The target was a DUF4279 domain-containing protein from Gimesia aquarii, and the sequence used may represent a single domain of it. The binding site lay mainly across its β-strands and neighboring loops, a surface rich in acidic side chains and interspersed with leucines and aromatic residues.

Target sequence: MNTNYLNTDLDLKSYQEITLLGKHFDKHADLLRCENDDGVWWAVVEDSHSNCNALPTDNINNLLDVIQNLEPDLKAILDTCHVKDFNIGIETGDTHGFNLGIDHATLKRIVDLNFTISFTTYPNCDE

Starting sequence of the 66-residue minibinder: NIDLDDFDFNEEERALLEEAKAIMEAKGESAAAREIVAQQLSYYLYGRYGAAREALVKIIKILERQ

Structure prediction before any mutation:
Amino acid sequence: MNTNYLNTDLDLKSYQEITLLGKHFDKHADLLRCENDDGVWWAVVEDSHSNCNALPTDNINNLLDVIQNLEPDLKAILDTCHVKDFNIGIETGDTHGFNLGIDHATLKRIVDLNFTISFTTYPNCDE
Amino acid sequence: NIDLDDFDFNEEERALLEEAKAIMEAKGESAAAREIVAQQLSYYLYGRYGAAREALVKIIKILERQ
């Protein structure tokens, strides 16, 4: 079985309400979750074309374009988030090494906006 | 294809599933739509802890854009 890239989720967490930012992401991307979970607001966002994107950088740059165009009041809400993370999901295989890179320009965009990157690996699931 | 009745969905998830089914019925099921649904369910339901809600929301958004 081959290792495969699955998805990239933008995870946002804040102690303050983020529902207005969530509505903006629902209009310009896919908002998969936005709710208060035990005192922490948590939003999960994917690019709207994520089912067609082959690379994490495609998803990341599309989401960063939305973020770059945020009006000041929404940017201020984003700035309250203590978690701003691009989580890259990978289905692990057992046959070959897997290479997944992020180019320098994309890394610079992530760092300049104070985002993080994380990876979640999942075992293959036999259906 | 994926049998949605094999998953133990809670009340909110069942409501989302019914919404997805209604969209598929209204727009007509295609082989491409079924493949997208199967892929999203496989990635979210088997790959993430209890991520059924996110998978169903994503499915609805994809189906609505067809």

All structures and outcomes were computed rather than measured, with each effect reflecting how a predicted interface was rated. In the starting model, the binder met the target through its second and third helices and the loop between them. Each round made one or more replacements in the incumbent, the best design up to that point, and was compared with it.

Round 1 introduced R53Q, which ranked far worse. Arg53, in the binder's third helix, had formed a salt bridge with target Glu35 while lying near the like charge of target Arg33. A neutral glutamine would remove both the attraction and the repulsion, so the attraction may have mattered more in this design. The variant could not be placed reliably on the target, leaving its new contacts unknown.

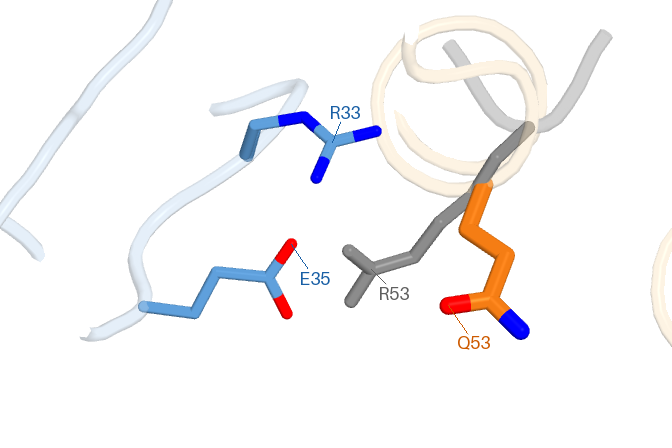
R53Q is overlaid on the earlier pose, with the old side chain in gray, the new one in orange, and target Arg33 and Glu35 in blue. The close-ups each come from a single predicted structure, whose polar contacts are dashed; the discussion ignores those that don't recur across predictions.

In round 2, Q39R left the ranking essentially unchanged. Neither glutamine nor arginine at this second-helix position held a persistent contact with the target. Extra positive charge apparently offered little without a partner, even against an acidic surface, and the starting design was retained.

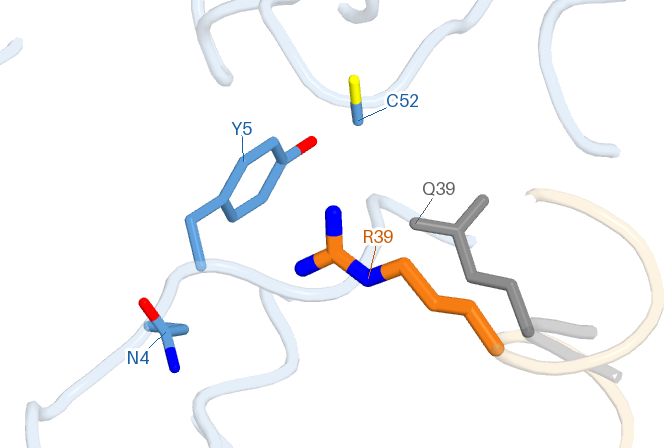
Q39R is shown with target Asn4, Tyr5 and Cys52.

The charge reversal K58E, in round 3, was strongly disfavored by the calculation. From the third helix, Lys58 had bridged to target Asp30 and Glu46, rested against Leu32, and hydrogen bonded to Ser50 and the backbone of Asp47. No dependable pose emerged with glutamate, which would be expected to repel both carboxylates and could not donate those hydrogen bonds.

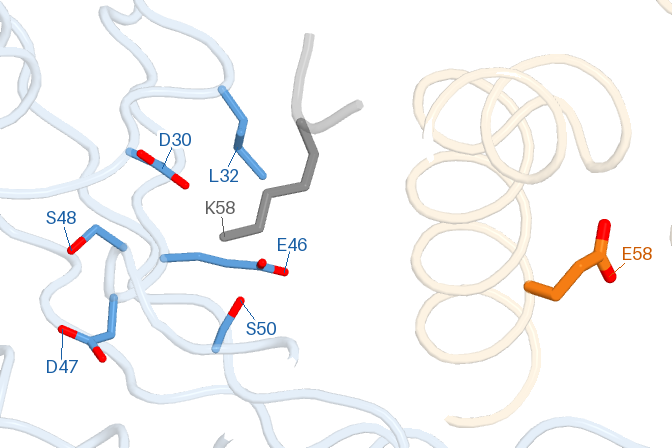
K58E is overlaid on the earlier pose among target Asp30, Leu32, Glu46, Asp47 and Ser50.

Round 4 combined Y44E+K61R+I62L, and the variant was predicted to bind much more weakly. Binder Tyr44, in the second helix, had hydrogen bonded to target Asn7 and Glu46. In the third helix, Lys61 had paired with target Asp26 and touched Asp30 and Leu31, while Ile62 lay against target Asn51. A new carboxylate near Glu46 was a plausible liability, but the resulting complex was uncertain and the three effects could not be separated.

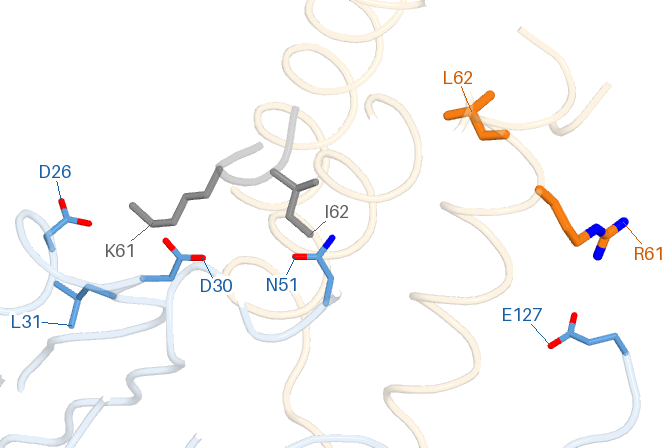
K61R and I62L are overlaid on the earlier pose with target Asp26, Asp30, Leu31 and Asn51.

I36V+R53P+K58R ranked far below the incumbent in round 5. Binder Ile36, in the second helix, had only grazed target Asn51, whereas Arg53 and Lys58 had both supplied salt bridges. Proline could have distorted the third helix, and arginine might have fitted poorly into the polar site that held the smaller lysine tip. Without a trustworthy model of the complex, neither explanation could be singled out.

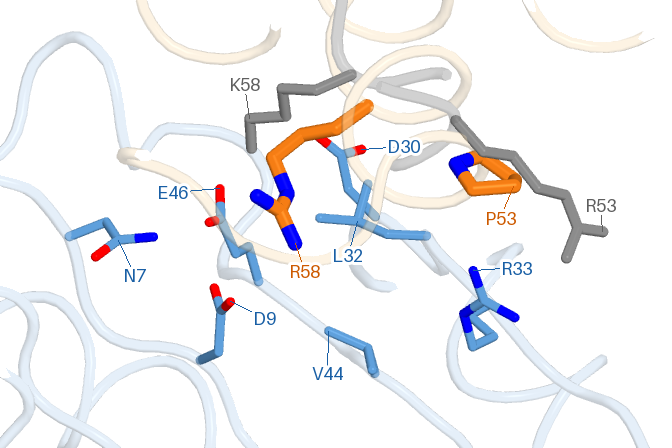
K58R and R53P are overlaid on the earlier pose near target Asp30, Leu32, Arg33 and Glu46.

In round 6, Y46L was computed to be highly unfavorable. Tyr46, at the end of the binder's second helix, had leaned on target Cys125, and the leucine variant had no well-defined binding orientation. A branched, wholly nonpolar side chain may have been a poor match for this edge of the site.

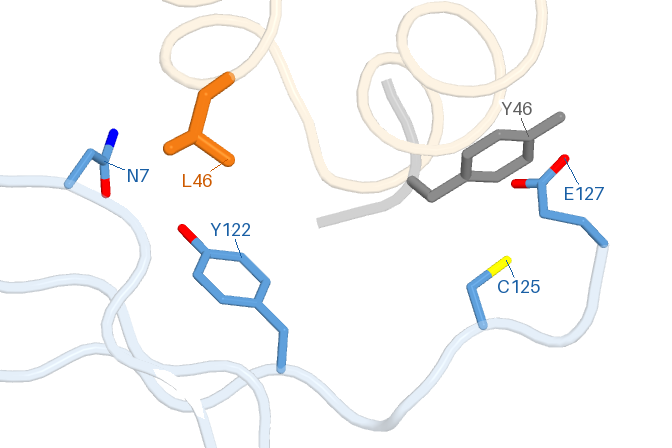
Y46L is overlaid on the earlier pose with target Asn7, Tyr122, Cys125 and Glu127.

The calculation strongly disfavored I36N+Y43E+K61R in round 7. Binder Tyr43, in the second helix, had covered target Leu6, and glutamate would put a charge against that hydrophobic side chain. The glancing contact of binder Ile36 and the salt bridge from Lys61 to target Asp26 were also at stake. The variant's placement was unresolved, and no single replacement could be blamed.

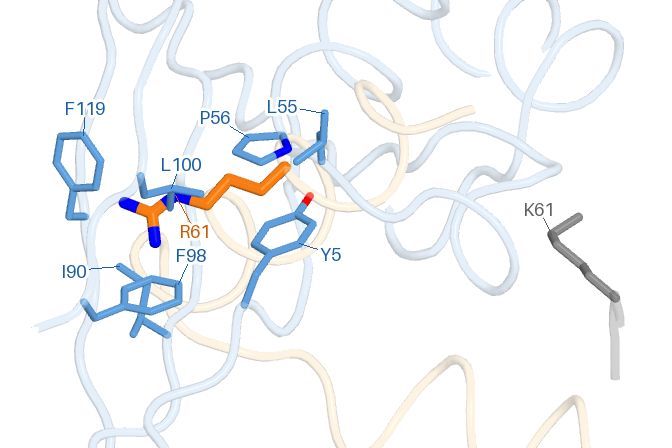
K61R is overlaid on the earlier pose, with target residues including Tyr5, Leu55, Ile90 and Phe98.

Round 8 brought Y44F+E54M+I62M, with much weaker binding predicted. Phenylalanine lacked the hydroxyl available to Tyr44 for bonding to target Asn7 and Glu46. Binder Glu54, in the third helix, had lain against target Leu32 and formed a salt bridge with Arg33, which methionine could not reproduce. The binder's contact with target Asn51 was exposed to change as well. Loss of polar pairing may explain the result, although no reliable complex was obtained.

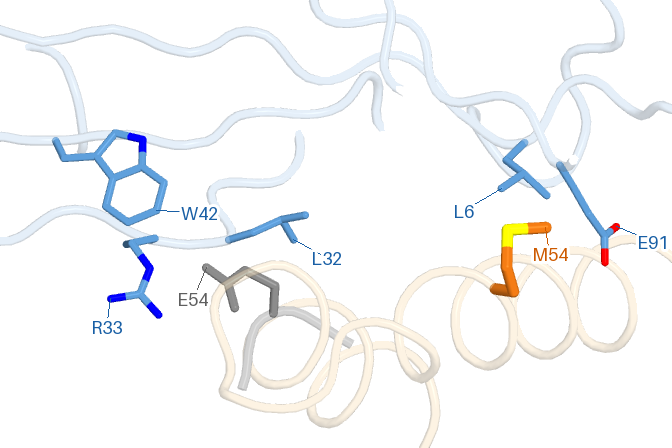
E54M is overlaid on the earlier pose with target Leu32, Arg33 and Trp42.

G47I, in round 9, ranked much worse. Gly47 began the binder's connecting loop and made only marginal contact with target Tyr122. Glycine can adopt backbone angles that are difficult for a β-branched residue, so isoleucine may have strained the turn or crowded the target. Its own contacts could not be established.

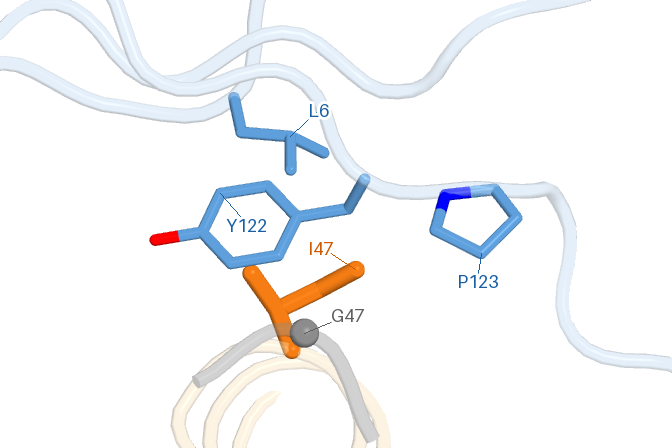
G47I is overlaid on the earlier pose beside target Leu6, Tyr122 and Pro123.

In round 10, G47M+E54D+K58R was computed to be very unfavorable. Charge was conserved, but aspartate shortened the side chain reaching for target Arg33, and arginine enlarged the one between target Asp30 and Glu46. The loop glycine was also lost again. Any of these changes in shape could have contributed, and the variant found no convincing position on the target.

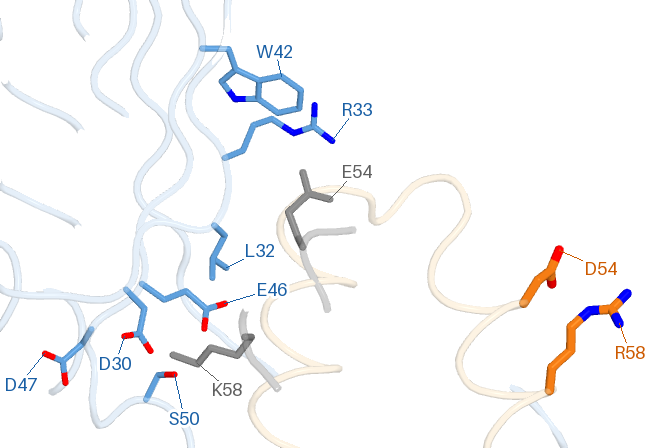
K58R and E54D are overlaid on the earlier pose with target Asp30, Leu32, Arg33 and Glu46.

Round 11 introduced Y46K, which was predicted to bind much more tightly and became the incumbent. Where tyrosine had touched target Cys125, lysine lay along target Glu91 and formed a salt bridge with it. Given the result with leucine, the gain probably arose from the new charge pair rather than from removal of the ring. Nearby, binder Tyr43 gained a hydrogen bond to the backbone of target Leu6, and binder Arg48 gained bonds to target Asn7 and the backbone of Asn87. Binder Arg53 lost both its salt bridge to target Glu35 and its proximity to Arg33.

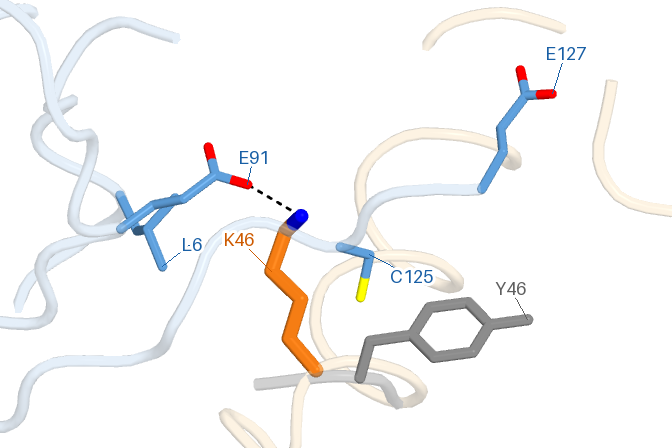
Y46K is shown with target Leu6, Glu91, Cys125 and Glu127.

Made on this Lys46 background, Y43L+R48A+R53K ranked far worse in round 12. Arg48, in the binder's loop, had paired with target Asp9, hydrogen bonded to Asn7, Asn87 and Tyr122, and lain over Gly89. Alanine could sustain little of that network, making it the likeliest cause. However, binder Tyr43 had also engaged target Leu6 and Asn7, and Arg53 had brushed target Leu32. The effects were not isolated, and the new arrangement was indeterminate.

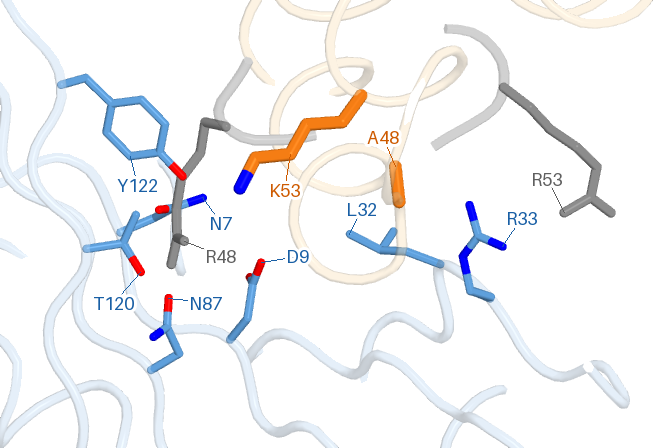
R48A and R53K are overlaid on the earlier pose with target Asn7, Asp9, Leu32, Asn87 and Tyr122.

K46F was heavily disfavored by the calculation in round 13. Phenylalanine could not replace the salt bridge from Lys46 to target Glu91, and no secure pose was found. As with leucine, a purely hydrophobic side chain appeared ill suited to a position facing a carboxylate.

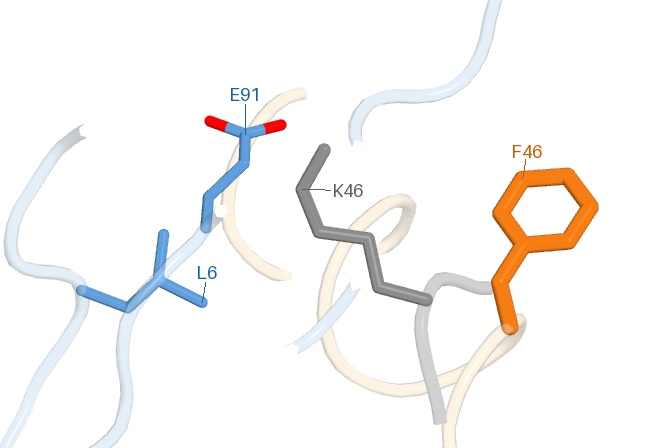
K46F is overlaid on the earlier pose beside target Leu6 and Glu91.

In round 14, G50S+A51T+V57I ranked better, and all three replacements were carried forward. In the binder's loop, Ser50 lightly touched target Arg33 and Trp42, where glycine had made no lasting contact, and Thr51 grazed Arg33 much as alanine had. In the third helix, Val57 had only skimmed target Leu31 and Leu32 in the incumbent, whereas Ile57 packed against Leu32. Binder Lys58 also gained packing with target Glu46. The extra carbon of isoleucine may have improved the hydrophobic fit, but its share of the gain was not tested separately.

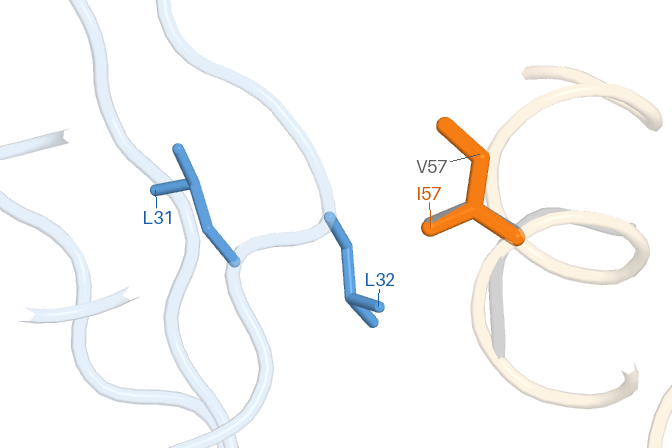
V57I is shown beside target Leu31 and Leu32.

K61N, in round 15, was computed to be about neutral and was not kept. Lys61 had formed a salt bridge and a backbone hydrogen bond with target Asp26. The shorter asparagine instead hydrogen bonded to target Asp30, against which both side chains rested. One polar contact apparently compensated for the other, suggesting that a charge was dispensable here.

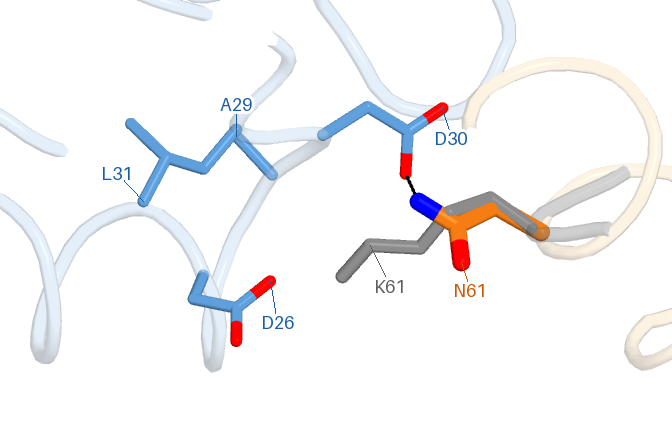
K61N is shown with target Asp26, Ala29, Asp30 and Leu31.

Round 16 tested K46R, which ranked level with the incumbent. Arginine preserved the packing and salt bridge with target Glu91, although it lacked the contact that lysine had made with target Tyr122. This supported the inference that the position chiefly needed a long, positively charged side chain. Lysine was retained.

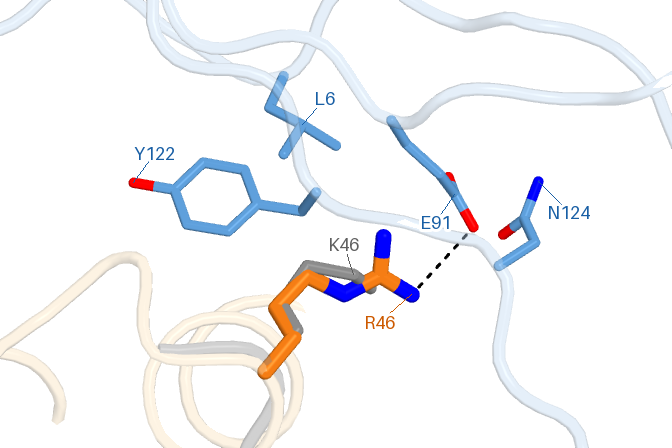
K46R is shown with target Leu6, Glu91, Tyr122 and Asn124.

In round 17, Q39G made no appreciable difference to predicted binding and was not adopted. Gln39 had been in faint contact with target Asn51, and glycine made no consistent contact, while binder Tyr43 gained packing against target Asn7. Together with the earlier arginine result, this suggested that position 39 contributed little to the interface.

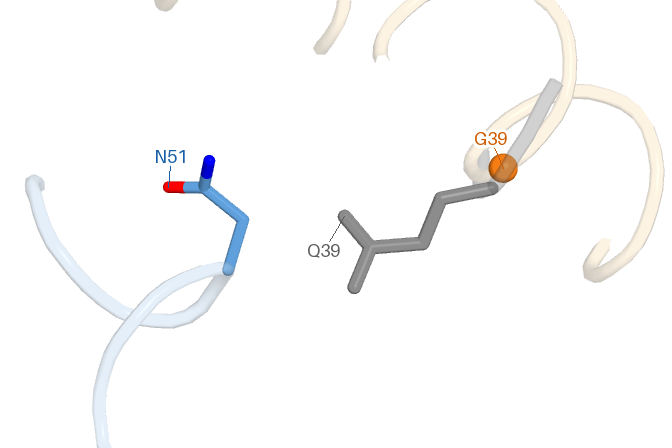
Q39G is shown near target Asn51.

The best design overall was that of round 14, which carried Y46K+G50S+A51T+V57I. It ranked far better than the starting design, and its interface was predicted with confidence.

Final sequence: NIDLDDFDFNEEERALLEEAKAIMEAKGESAAAREIVAQQLSYYLKGRYSTAREALIKIIKILERQ

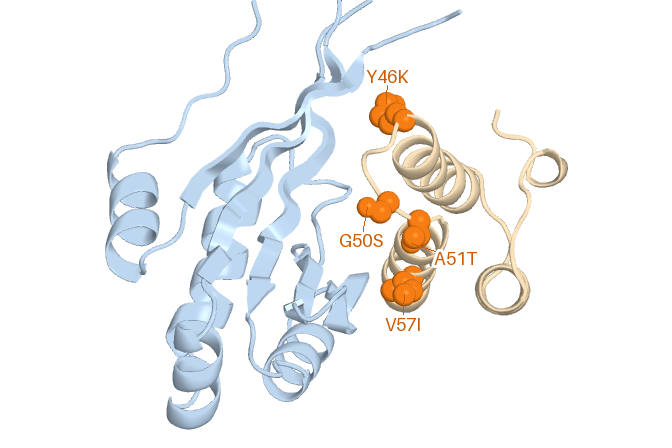
The final complex is shown with the target in pale blue, the binder in pale orange, and side chains that differ from the start as orange spheres.

Taken together, the predictions favored a binder that presented positive charges to specific target carboxylates. The clearest cases were lysine or arginine at position 46, facing target Glu91, and lysine at 58, between target Asp30 and Glu46. Arginine at 48 was central to the modelled network around target Asp9, Asn7, Asn87 and Tyr122, although it was replaced only in combination. Binder Glu54 supplied the opposite charge for target Arg33, and position 61 accepted either lysine or asparagine.

The favored packing placed binder Tyr43 on target Leu6, Ile57 on target Leu32 and Ile62 on target Asn51, with small polar residues at loop positions 50 and 51. In the final model, binder Tyr49 hydrogen bonded to target Asn7 and Glu46, the initial partners of Tyr44, and binder Arg65 paired with target Asp30; neither Tyr49 nor Arg65 was varied. The predictions argued against an acid at 58, leucine or phenylalanine at 46, a bulky residue in place of Gly47 and, at least in the starting design, glutamine at 53. Added positive charge brought no computed benefit at position 39, where it had no partner.